Minibinder variants against an olive cadherin domain-containing protein

The target was a cadherin domain-containing protein from Olea europaea subsp. europaea.

Target sequence: MGLIHVCLLNGSQVSLVLIDRSCGYLRFVDTVMKEFSFDPAKVAVTMKYVLNSDLPPITIKSDENVLSYMVLKDMSHDPAKYPIRIEVTTADIEKQPIALSIDVQSNEHGFH

Starting binder sequence: MIDEEEILKYLFWQLFKALSSVSDKKEKIKILYEFKKFAKKKNGPAYKVVISFIEDLIEQLESQ

Computed backbone of the complex, before any changes:
């Protein structure tokens, strides 16, 4: 099993990280959080990449999506493909979703 | 897992070959639905992964 070079884009920041081919979604997210010093208690990330100009961006949000990314990257034989754009949002915490629900739960402080 | 990754590579190769044969968004969506229908008749982890990938593409294309 091997390590794969993954290019991460956070605004104008570019970082190249090594990620295990068998990495699951949560470990992938943890790697991203550590690379950019994000506090997972305070933010959430969305990860997207573009295969080509004819298709819309693809989101990585599950173990299956990470596996798809790794396989597509292996098929390309190009270490520069496919940069992952990182989008950061403020996480509502102490709660829950909502409908998940409700939130992750939700309750007190306030803000959903 | 090597067998599942090779199956997944083949499925992506077939999918992108089919998608590249048309330029129109509506035709791409038709191809995605047909590929999904075919893949749902199969069993195995690779088919589940490609179905998830296809569903995300359909959602994105239909939201445009």
């Amino acid at each position: 099993m091997g390590l794969i070079h993954v290019c991460l884009l956070n605004g104008s920041q570019v970082s190249l990280v090594l990620i295990d081919r068998s990495c699951g979604y949560l470990r992938f997210v943890d790697t991203v959080m550590k690379e950019f010093s994000f506090d997972p208690a305070k933010v959430a990330v969305t990860m997207k990449y573009v295969l080509n100009s004819d298709l819309p961006p693809i989101t990585i949000k599950s173990d299956e999506n990470v596996l798809s990314y790794m396989v597509l990257k292996d098929m390309s034989h190009d270490p520069a493909k496919y940069p992952i754009r990182i989008e950061v949002t403020t996480a509502d915490i102490e709660k829950q979703p909502i409908a998940l629900s409700i939130d992750v739960q939700s309750n007190e402080h306030g803000f959903h | 897992m090597i067998d599942e990754e090779e199956i997944l590579k083949y499925l992506f190769w077939q999918l992108f070959k089919a998608l590249s044969s048309v330029s129109d968004k509506k035709e791409k969506i038709k191809i995605l639905y047909e590929f999904k229908k075919f893949a749902k008749k199969k069993n195995g982890p690779a088919y589940k992964v490609v179905i998830s990938f296809i569903e995300d593409l359909i959602e994105q294309l239909e939201s445009q």

All structures and binding outcomes here were computed, and none was measured experimentally.

Variant 1. The starting binder, as the first working design, received p.Phe12Asn + p.Asp56Gln. Phe12 in helix 1 had rested against target Ser68, Val71, Leu72 and Met75, and Asp56 in helix 3 had formed a salt bridge with target Lys61. Predicted affinity fell sharply. The binder could not be placed reliably, perhaps because a small polar amide covers that largely hydrophobic patch poorly, though the charge at position 56 was removed too.

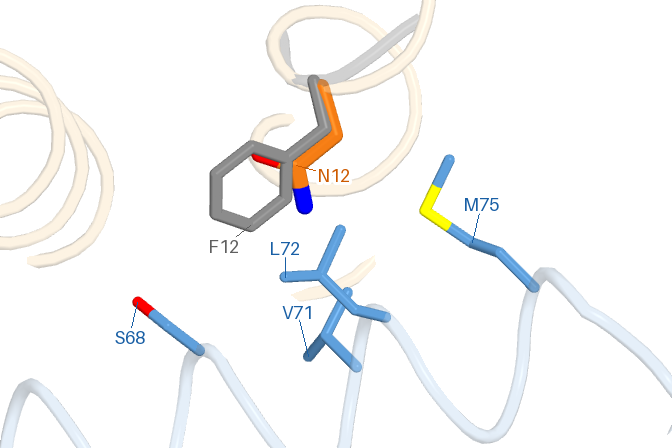
Mutation p.Phe12Asn overlaid on the earlier pose, with the old side chain gray, the new one orange, and target Ser68, Val71, Leu72 and Met75 blue. Each close-up shows one of several predicted models, with close polar atoms joined by dashes; a bond that most other predictions lack is treated as absent in the text.

Variant 2. The mutations p.Glu5Pro + p.Asp56Glu changed the salt-bridge partners of target Arg21 and Lys61, respectively. Predicted binding was weaker. Glu56 kept its bridge and binder Glu59 also reached Lys61, but Pro5 only grazed target Val71. Losing the Arg21 pairing, or straining helix 1 with proline, may have outweighed the gains.

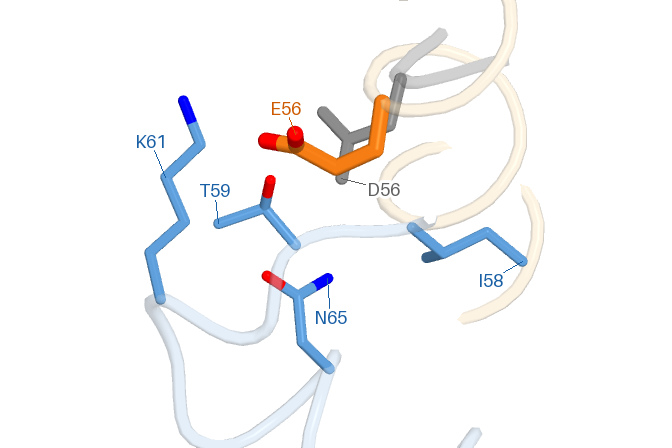
Mutation p.Asp56Glu with target Ile58, Thr59, Lys61 and Asn65.

Variant 3. In p.Leu19Ala + p.Phe53Met, the old leucine had skimmed target Leu55 and the phenylalanine had lain against target Ile58 and Leu72. The modelled interaction became much weaker. No dependable pose emerged, possibly because both mutations trimmed hydrophobic bulk from the binding face.

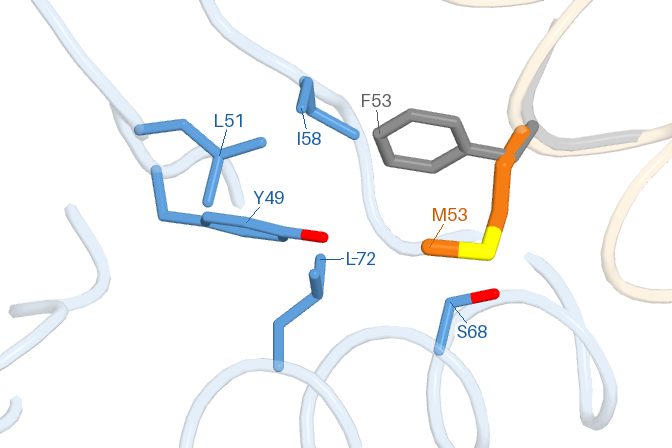
Mutation p.Phe53Met overlaid on the earlier pose, near target Leu51, Ile58 and Leu72.

Variant 4. The pair p.Phe12Leu + p.Leu57Gln replaced the ring lying on the target helix around Val71 and a leucine touching target Pro56. By the model, this variant was far less likely to bind. Its placement was uncertain, so reduced hydrophobic coverage was only a plausible explanation.

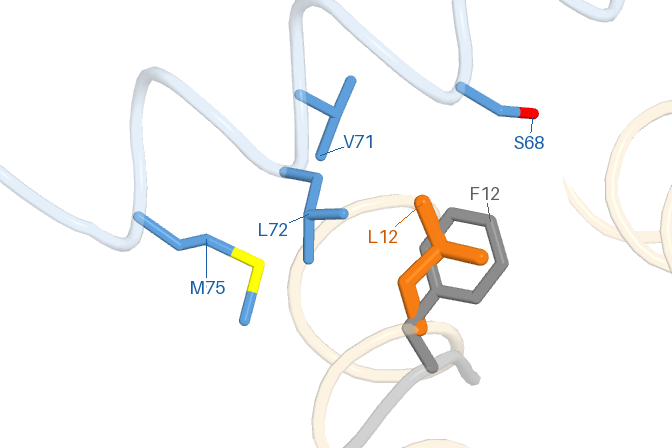
Mutation p.Phe12Leu with target Ser68, Val71, Leu72 and Met75.

Variant 5. Next came p.Lys28Tyr + p.Ser52Asn. Lys28 in helix 2 had brushed target Asp54 and Leu55, and Ser52 in helix 3 had just reached target Glu64 and Asn65. Predicted affinity dropped steeply. No reliable complex was obtained, and the faint original contacts did not explain so large a loss.

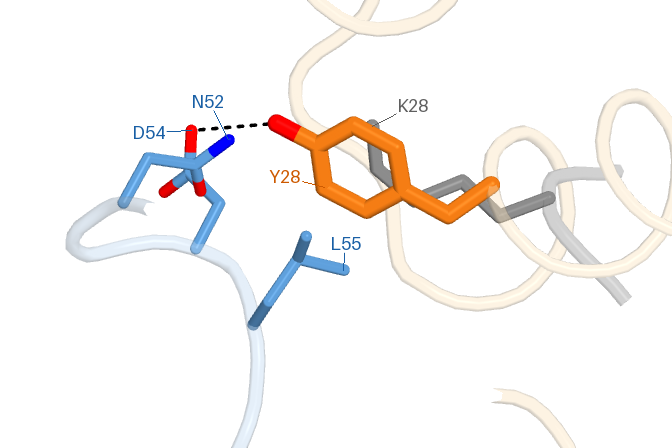
Mutation p.Lys28Tyr beside target Asn52, Asp54 and Leu55.

Variant 6. In helix 3, p.Val49Ala + p.Ser52Glu altered a valine resting on target Glu64 and the serine near target Glu64 and Asn65. Predicted affinity rose sharply, and this became the working design. Ala49 still touched Glu64, while Glu52 hydrogen-bonded to target Ser62 and Asn65 despite Glu64's like charge. Binder Lys48 gained a salt bridge to Glu64, and binder Asp56 traded its bridge to target Lys61 for a hydrogen bond to the target Thr59 backbone. A smaller residue at 49 and a longer one at 52 may together have seated the helix better.

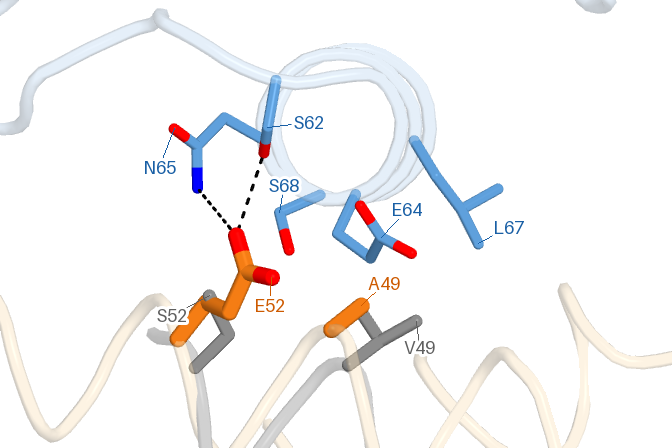
Mutations p.Val49Ala + p.Ser52Glu with target Ser62, Glu64, Asn65 and Ser68.

Variant 7. This variant carried p.Lys9Arg + p.Ser21Lys. Lys9 had lain along target Val71 and Met75 and paired with target Asp74, whereas Ser21 had no lasting contact. Predicted binding was essentially unchanged, and neither mutation was kept. Arg9 held the bridge and the Met75 contact but left Val71 and approached the positive target Arg21, apparently offering no net advantage.

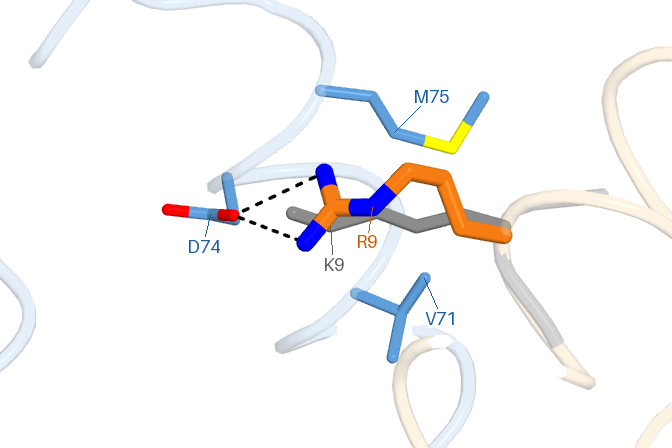
Mutation p.Lys9Arg facing target Val71, Asp74 and Met75.

Variant 8. With p.Asp3Thr + p.Phe12Leu, a loop residue lacking steady target contact changed alongside the ring covering target Ser68, Val71, Leu72 and Met75. The pair was predicted to diminish binding greatly. Leu12 reached only Val71 and Leu72, which suggested that leucine was too small to span the patch.

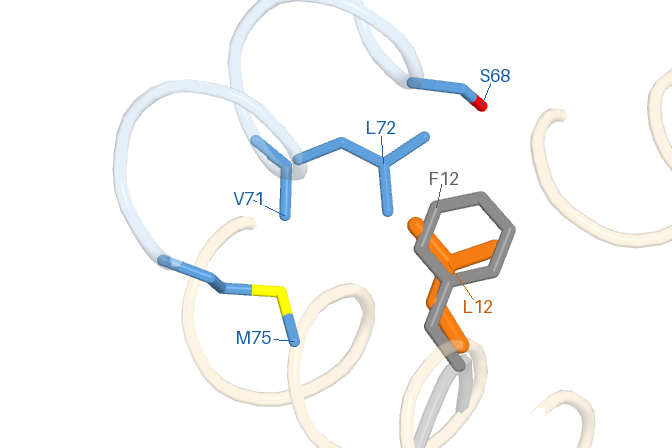
Mutation p.Phe12Leu beside target Ser68, Val71, Leu72 and Met75.

Variant 9. The combination p.Lys9Arg + p.Phe12Leu replaced the partner of target Asp74 and the ring spanning target Ser68 to Met75. Predicted binding was much weaker. Arg9 retained the salt bridge, while Leu12 again missed Ser68 and Met75. Since arginine had been tolerated in variant 7, the loss of phenylalanine was the likely cause.

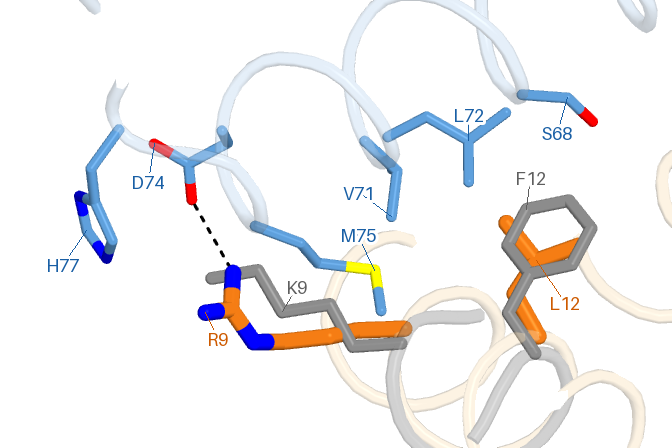
Mutations p.Lys9Arg + p.Phe12Leu with target Ser68, Val71, Leu72, Asp74 and Met75.

Variant 10. In p.Phe12His + p.Leu61Met, the ring over target Val71 and Leu72 changed together with a leucine touching target Pro56. The modelled interaction weakened greatly. The binder found no trustworthy position, perhaps because histidine is smaller and more polar than phenylalanine, although a contribution from Met61 could not be excluded.

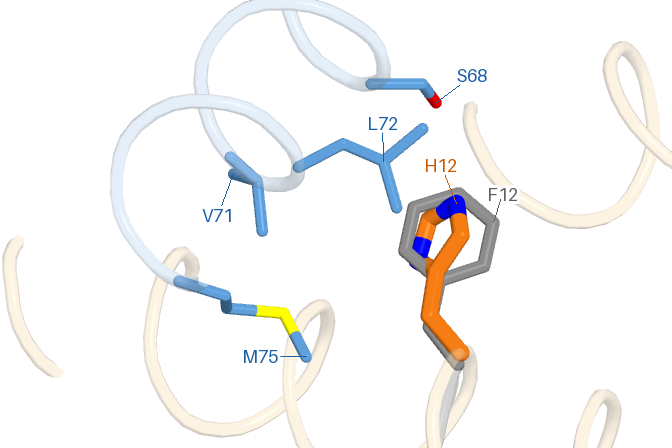
Mutation p.Phe12His with target Ser68, Val71, Leu72 and Met75.

Variant 11. The mutations p.Lys28Arg + p.Ala49Ser replaced a lysine grazing target Asp54 and the alanine against target Glu64. Predicted affinity fell. Yet Arg28 formed a salt bridge with Asp54, and Ser49 hydrogen-bonded to the Glu64 backbone and, through its own backbone, to target Ser68. The added contacts did not explain the decline, though stripping water from polar groups can cost more than their new bonds repay.

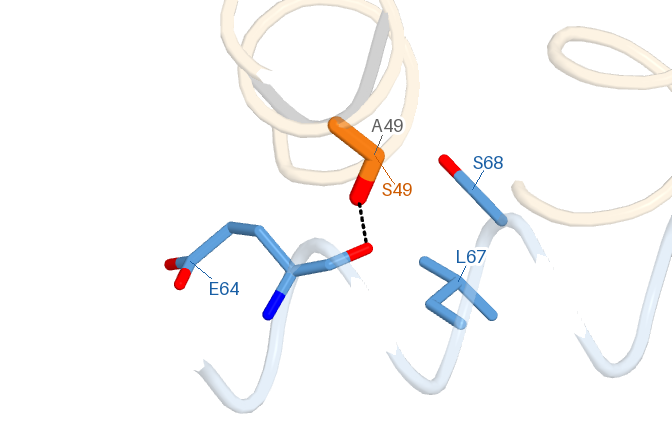
Mutation p.Ala49Ser near target Glu64, Leu67 and Ser68.

Variant 12. The pair p.Phe16Tyr + p.Lys48Gly altered a ring seated on target Leu51 and Leu72 and the lysine bridging to target Glu64. The model rated binding far less likely. No pose was dependable. A hydroxyl among leucines, the missing salt bridge or a helix loosened by glycine could each have contributed.

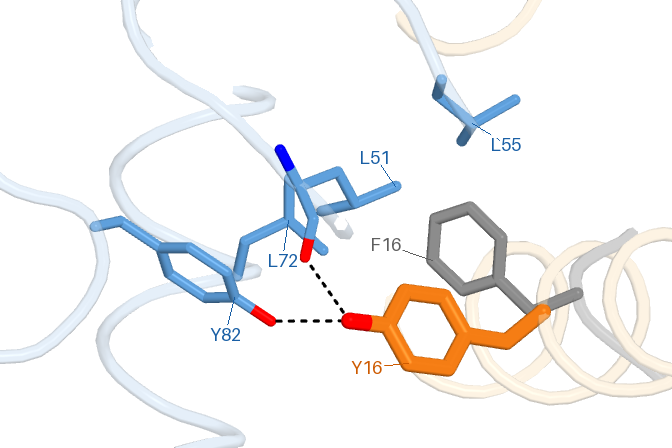
Mutation p.Phe16Tyr among target Leu51, Leu55, Leu72 and Tyr82.

Variant 13. Next was p.Trp13Lys + p.Gln60Gly. Trp13 in helix 1 had only brushed target Met75, while Gln60 in helix 3 had touched target Pro56 and hydrogen-bonded to the target Pro57 backbone. Predicted binding was stronger, and both mutations entered the working design. Lys13 lay against Met75, and binder Phe53 regained a contact with target Leu72 that had lapsed in variant 6. Gly60 scarcely reached Pro56, so closer hydrophobic packing elsewhere may have outweighed the lost glutamine contacts. Neither mutation was tested alone.

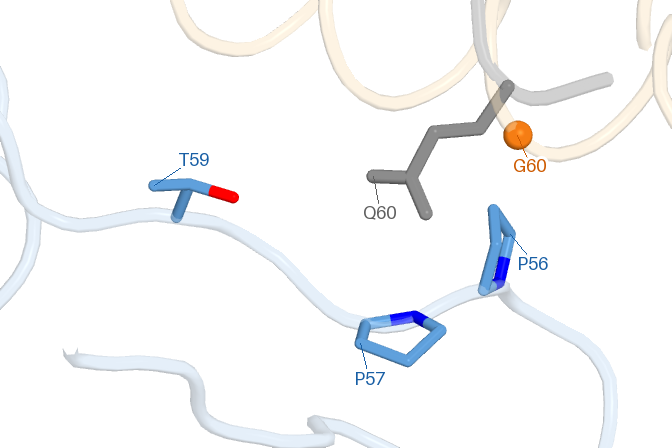
Mutation p.Gln60Gly beside target Pro56, Pro57 and Thr59.

Variant 14. With p.Lys9Arg + p.Phe53Val, the partner of target Asp74 changed along with the ring contacting target Leu51, Ile58 and Leu72. Predicted affinity stayed about level, and the working design was retained. Arg9 kept its bridge, and Val53 touched only Ile58. An aromatic ring at 53 thus seemed dispensable here, perhaps helped by a restored bridge between binder Asp56 and target Lys61.

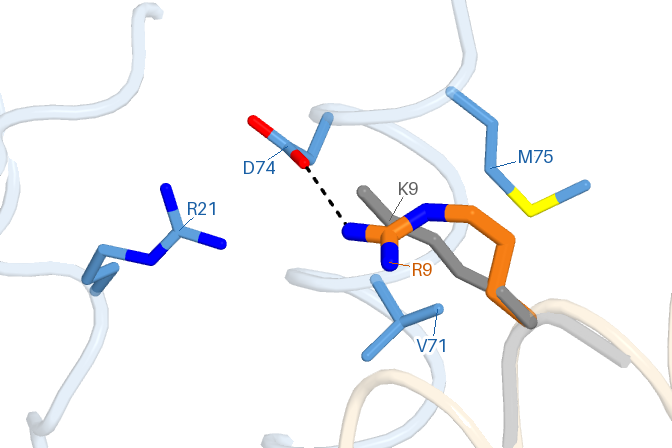
Mutation p.Lys9Arg with target Arg21, Val71, Asp74 and Met75.

Variant 15. In helix 1, p.Glu5Asn + p.Leu19Trp replaced a glutamate that bridged to target Arg21 and touched target Val71, and a leucine skimming target Leu55. Predicted affinity fell steeply. Asn5 kept only the Val71 contact, Trp19 settled against Leu55, and binder Phe53 lost target Leu51. The missing charge pair, as in variant 2, or crowding by tryptophan may have been responsible.

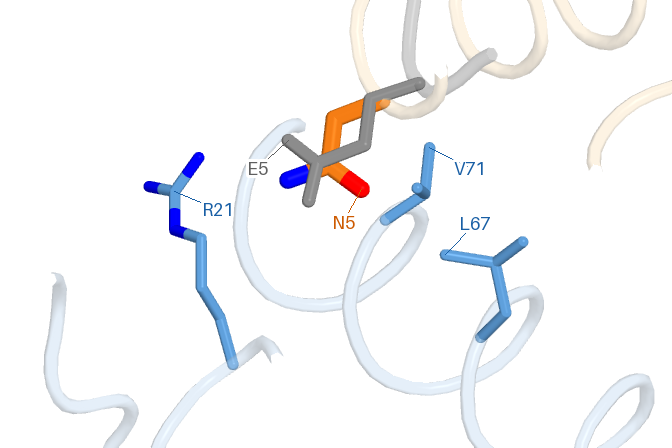
Mutation p.Glu5Asn near target Arg21, Leu67 and Val71.

Variant 16. The mutations p.Ala49Asn + p.Phe53Trp enlarged the residue against target Glu64 and the ring on target Leu51, Ile58 and Leu72. They were predicted to diminish binding severely. Asn49 hydrogen-bonded to the Glu64 backbone and target Ser68, and Trp53 kept its packing while bonding to target Tyr49. However, binder Lys48 lost Glu64 and binder Glu52 lost target Ser62, suggesting that the added bulk disturbed helix 3.

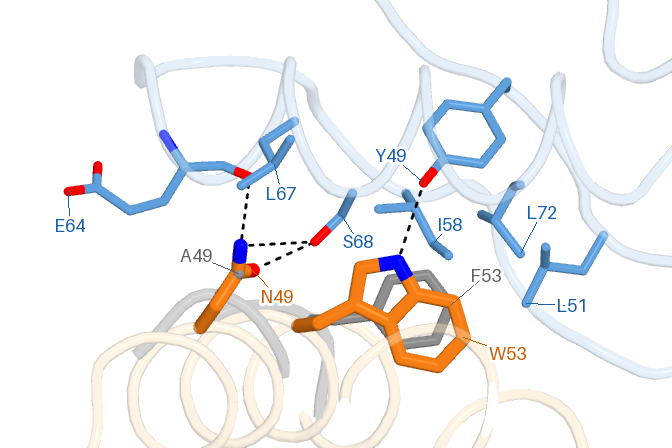
Mutations p.Ala49Asn + p.Phe53Trp with target Tyr49, Leu51, Ile58, Glu64, Ser68 and Leu72.

Variant 17. This variant carried p.Phe12His + p.Asp56Tyr. Phe12 had covered target Ser68, Val71, Leu72 and Met75, and Asp56 had touched target Ile58 and bonded to the target Thr59 backbone. The modelled interaction was much weaker. His12 kept the same neighbours, while Tyr56 lay on Ile58 and Thr59 and bonded to target Asn65 instead. Position 12 probably needed hydrophobicity as well as reach, though the lost backbone bond may also have mattered.

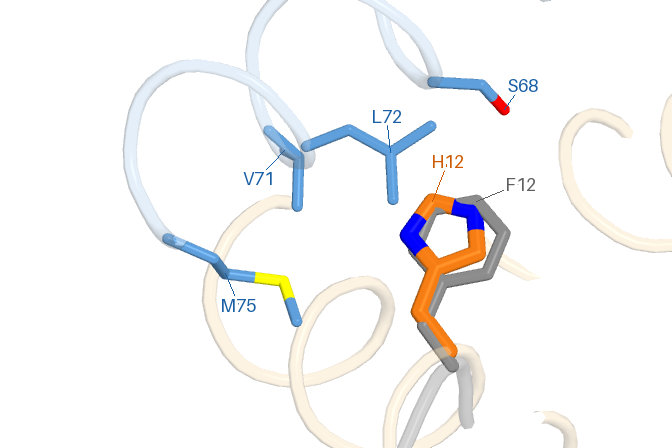
Mutation p.Phe12His facing target Ser68, Val71, Leu72 and Met75.

Variant 18. In p.Phe53Ser + p.Leu57Met, the old ring had contacted target Leu51, Ile58 and Leu72, and the leucine target Pro56 and Ile58. Binding became far less likely, by the model. Ser53 touched only Ile58, while Met57 extended its reach to target Leu51 and Leu55. Valine had been tolerated at 53 with the same reduced contact, so serine's polarity or the accompanying methionine was the likelier problem.

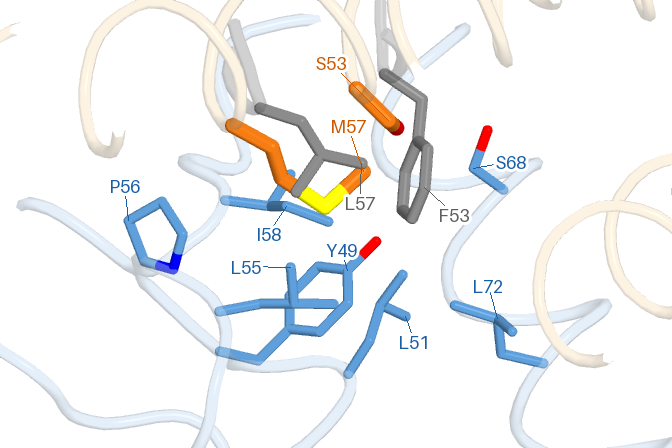
Mutations p.Phe53Ser + p.Leu57Met with target Leu51, Leu55, Pro56, Ile58 and Leu72.

Variant 19. The pair p.Ala49Asn + p.Glu52Lys changed the alanine against target Glu64 and the glutamate bonded to target Ser62 and Asn65. Predicted binding weakened. Asn49 bonded as in variant 16, and binder Lys48 again lost its bridge to Glu64. Lys52 made only glancing contact, so removing the like-charge repulsion apparently did not repay the lost bonds.

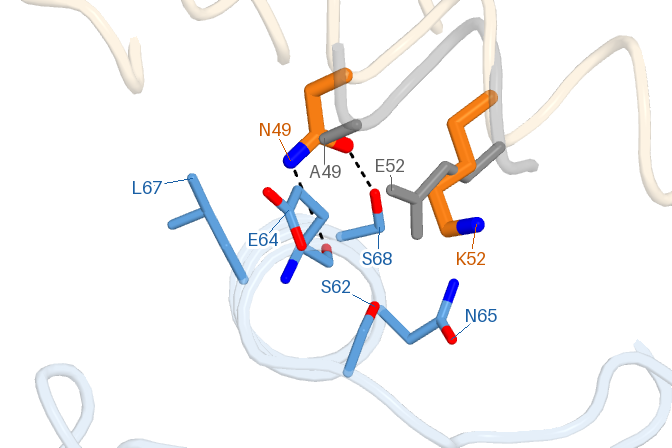
Mutations p.Ala49Asn + p.Glu52Lys near target Ser62, Glu64, Asn65 and Ser68.

The best design overall was variant 13, which carried p.Trp13Lys + p.Val49Ala + p.Ser52Glu + p.Gln60Gly and had much stronger predicted binding than the starting binder.

Final binder sequence: MIDEEEILKYLFKQLFKALSSVSDKKEKIKILYEFKKFAKKKNGPAYKAVIEFIEDLIEGLESQ

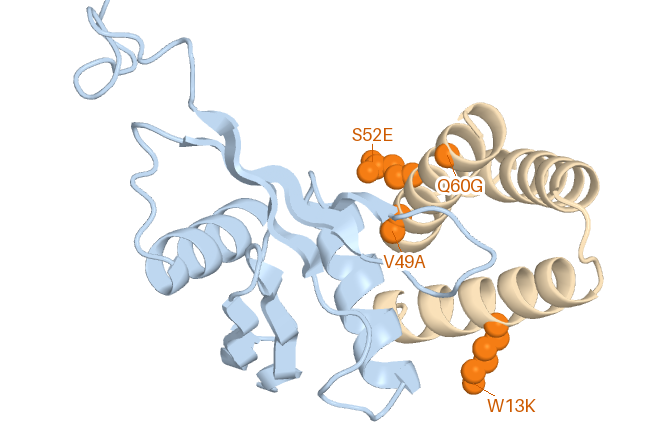
The whole final complex, with the target pale blue, the binder pale orange and the side chains that differ from the start as orange spheres.

The predictions favored a hydrophobic centre edged by charge pairs. On binder helix 1, the clearest preference was for phenylalanine at 12, spanning target Ser68, Val71, Leu72 and Met75, with nonpolar Leu8 and Phe16 on either side. Around it, the best design had glutamate at 5 for target Arg21, a positive residue at 9 for target Asp74 (arginine was also tolerated), and lysine at 13 along target Met75.

On binder helix 3, the predictions favored small Ala49 together with the hydrogen-bond acceptor Glu52 for target Ser62 and Asn65, supported by Lys48 pairing with target Glu64 and Asp56 bonding to the target Thr59 backbone. Phenylalanine or valine at 53, with leucines at 57 and 61, covered the surface around target Pro56 and Ile58.

The predictions disfavored leucine or polar residues at binder position 12, loss of the acid at 5, serine or asparagine at 49, and methionine, tryptophan or serine at 53, although each was tried only alongside another mutation. Extra hydrogen bonds did not by themselves raise predicted affinity, particularly when existing salt bridges were lost.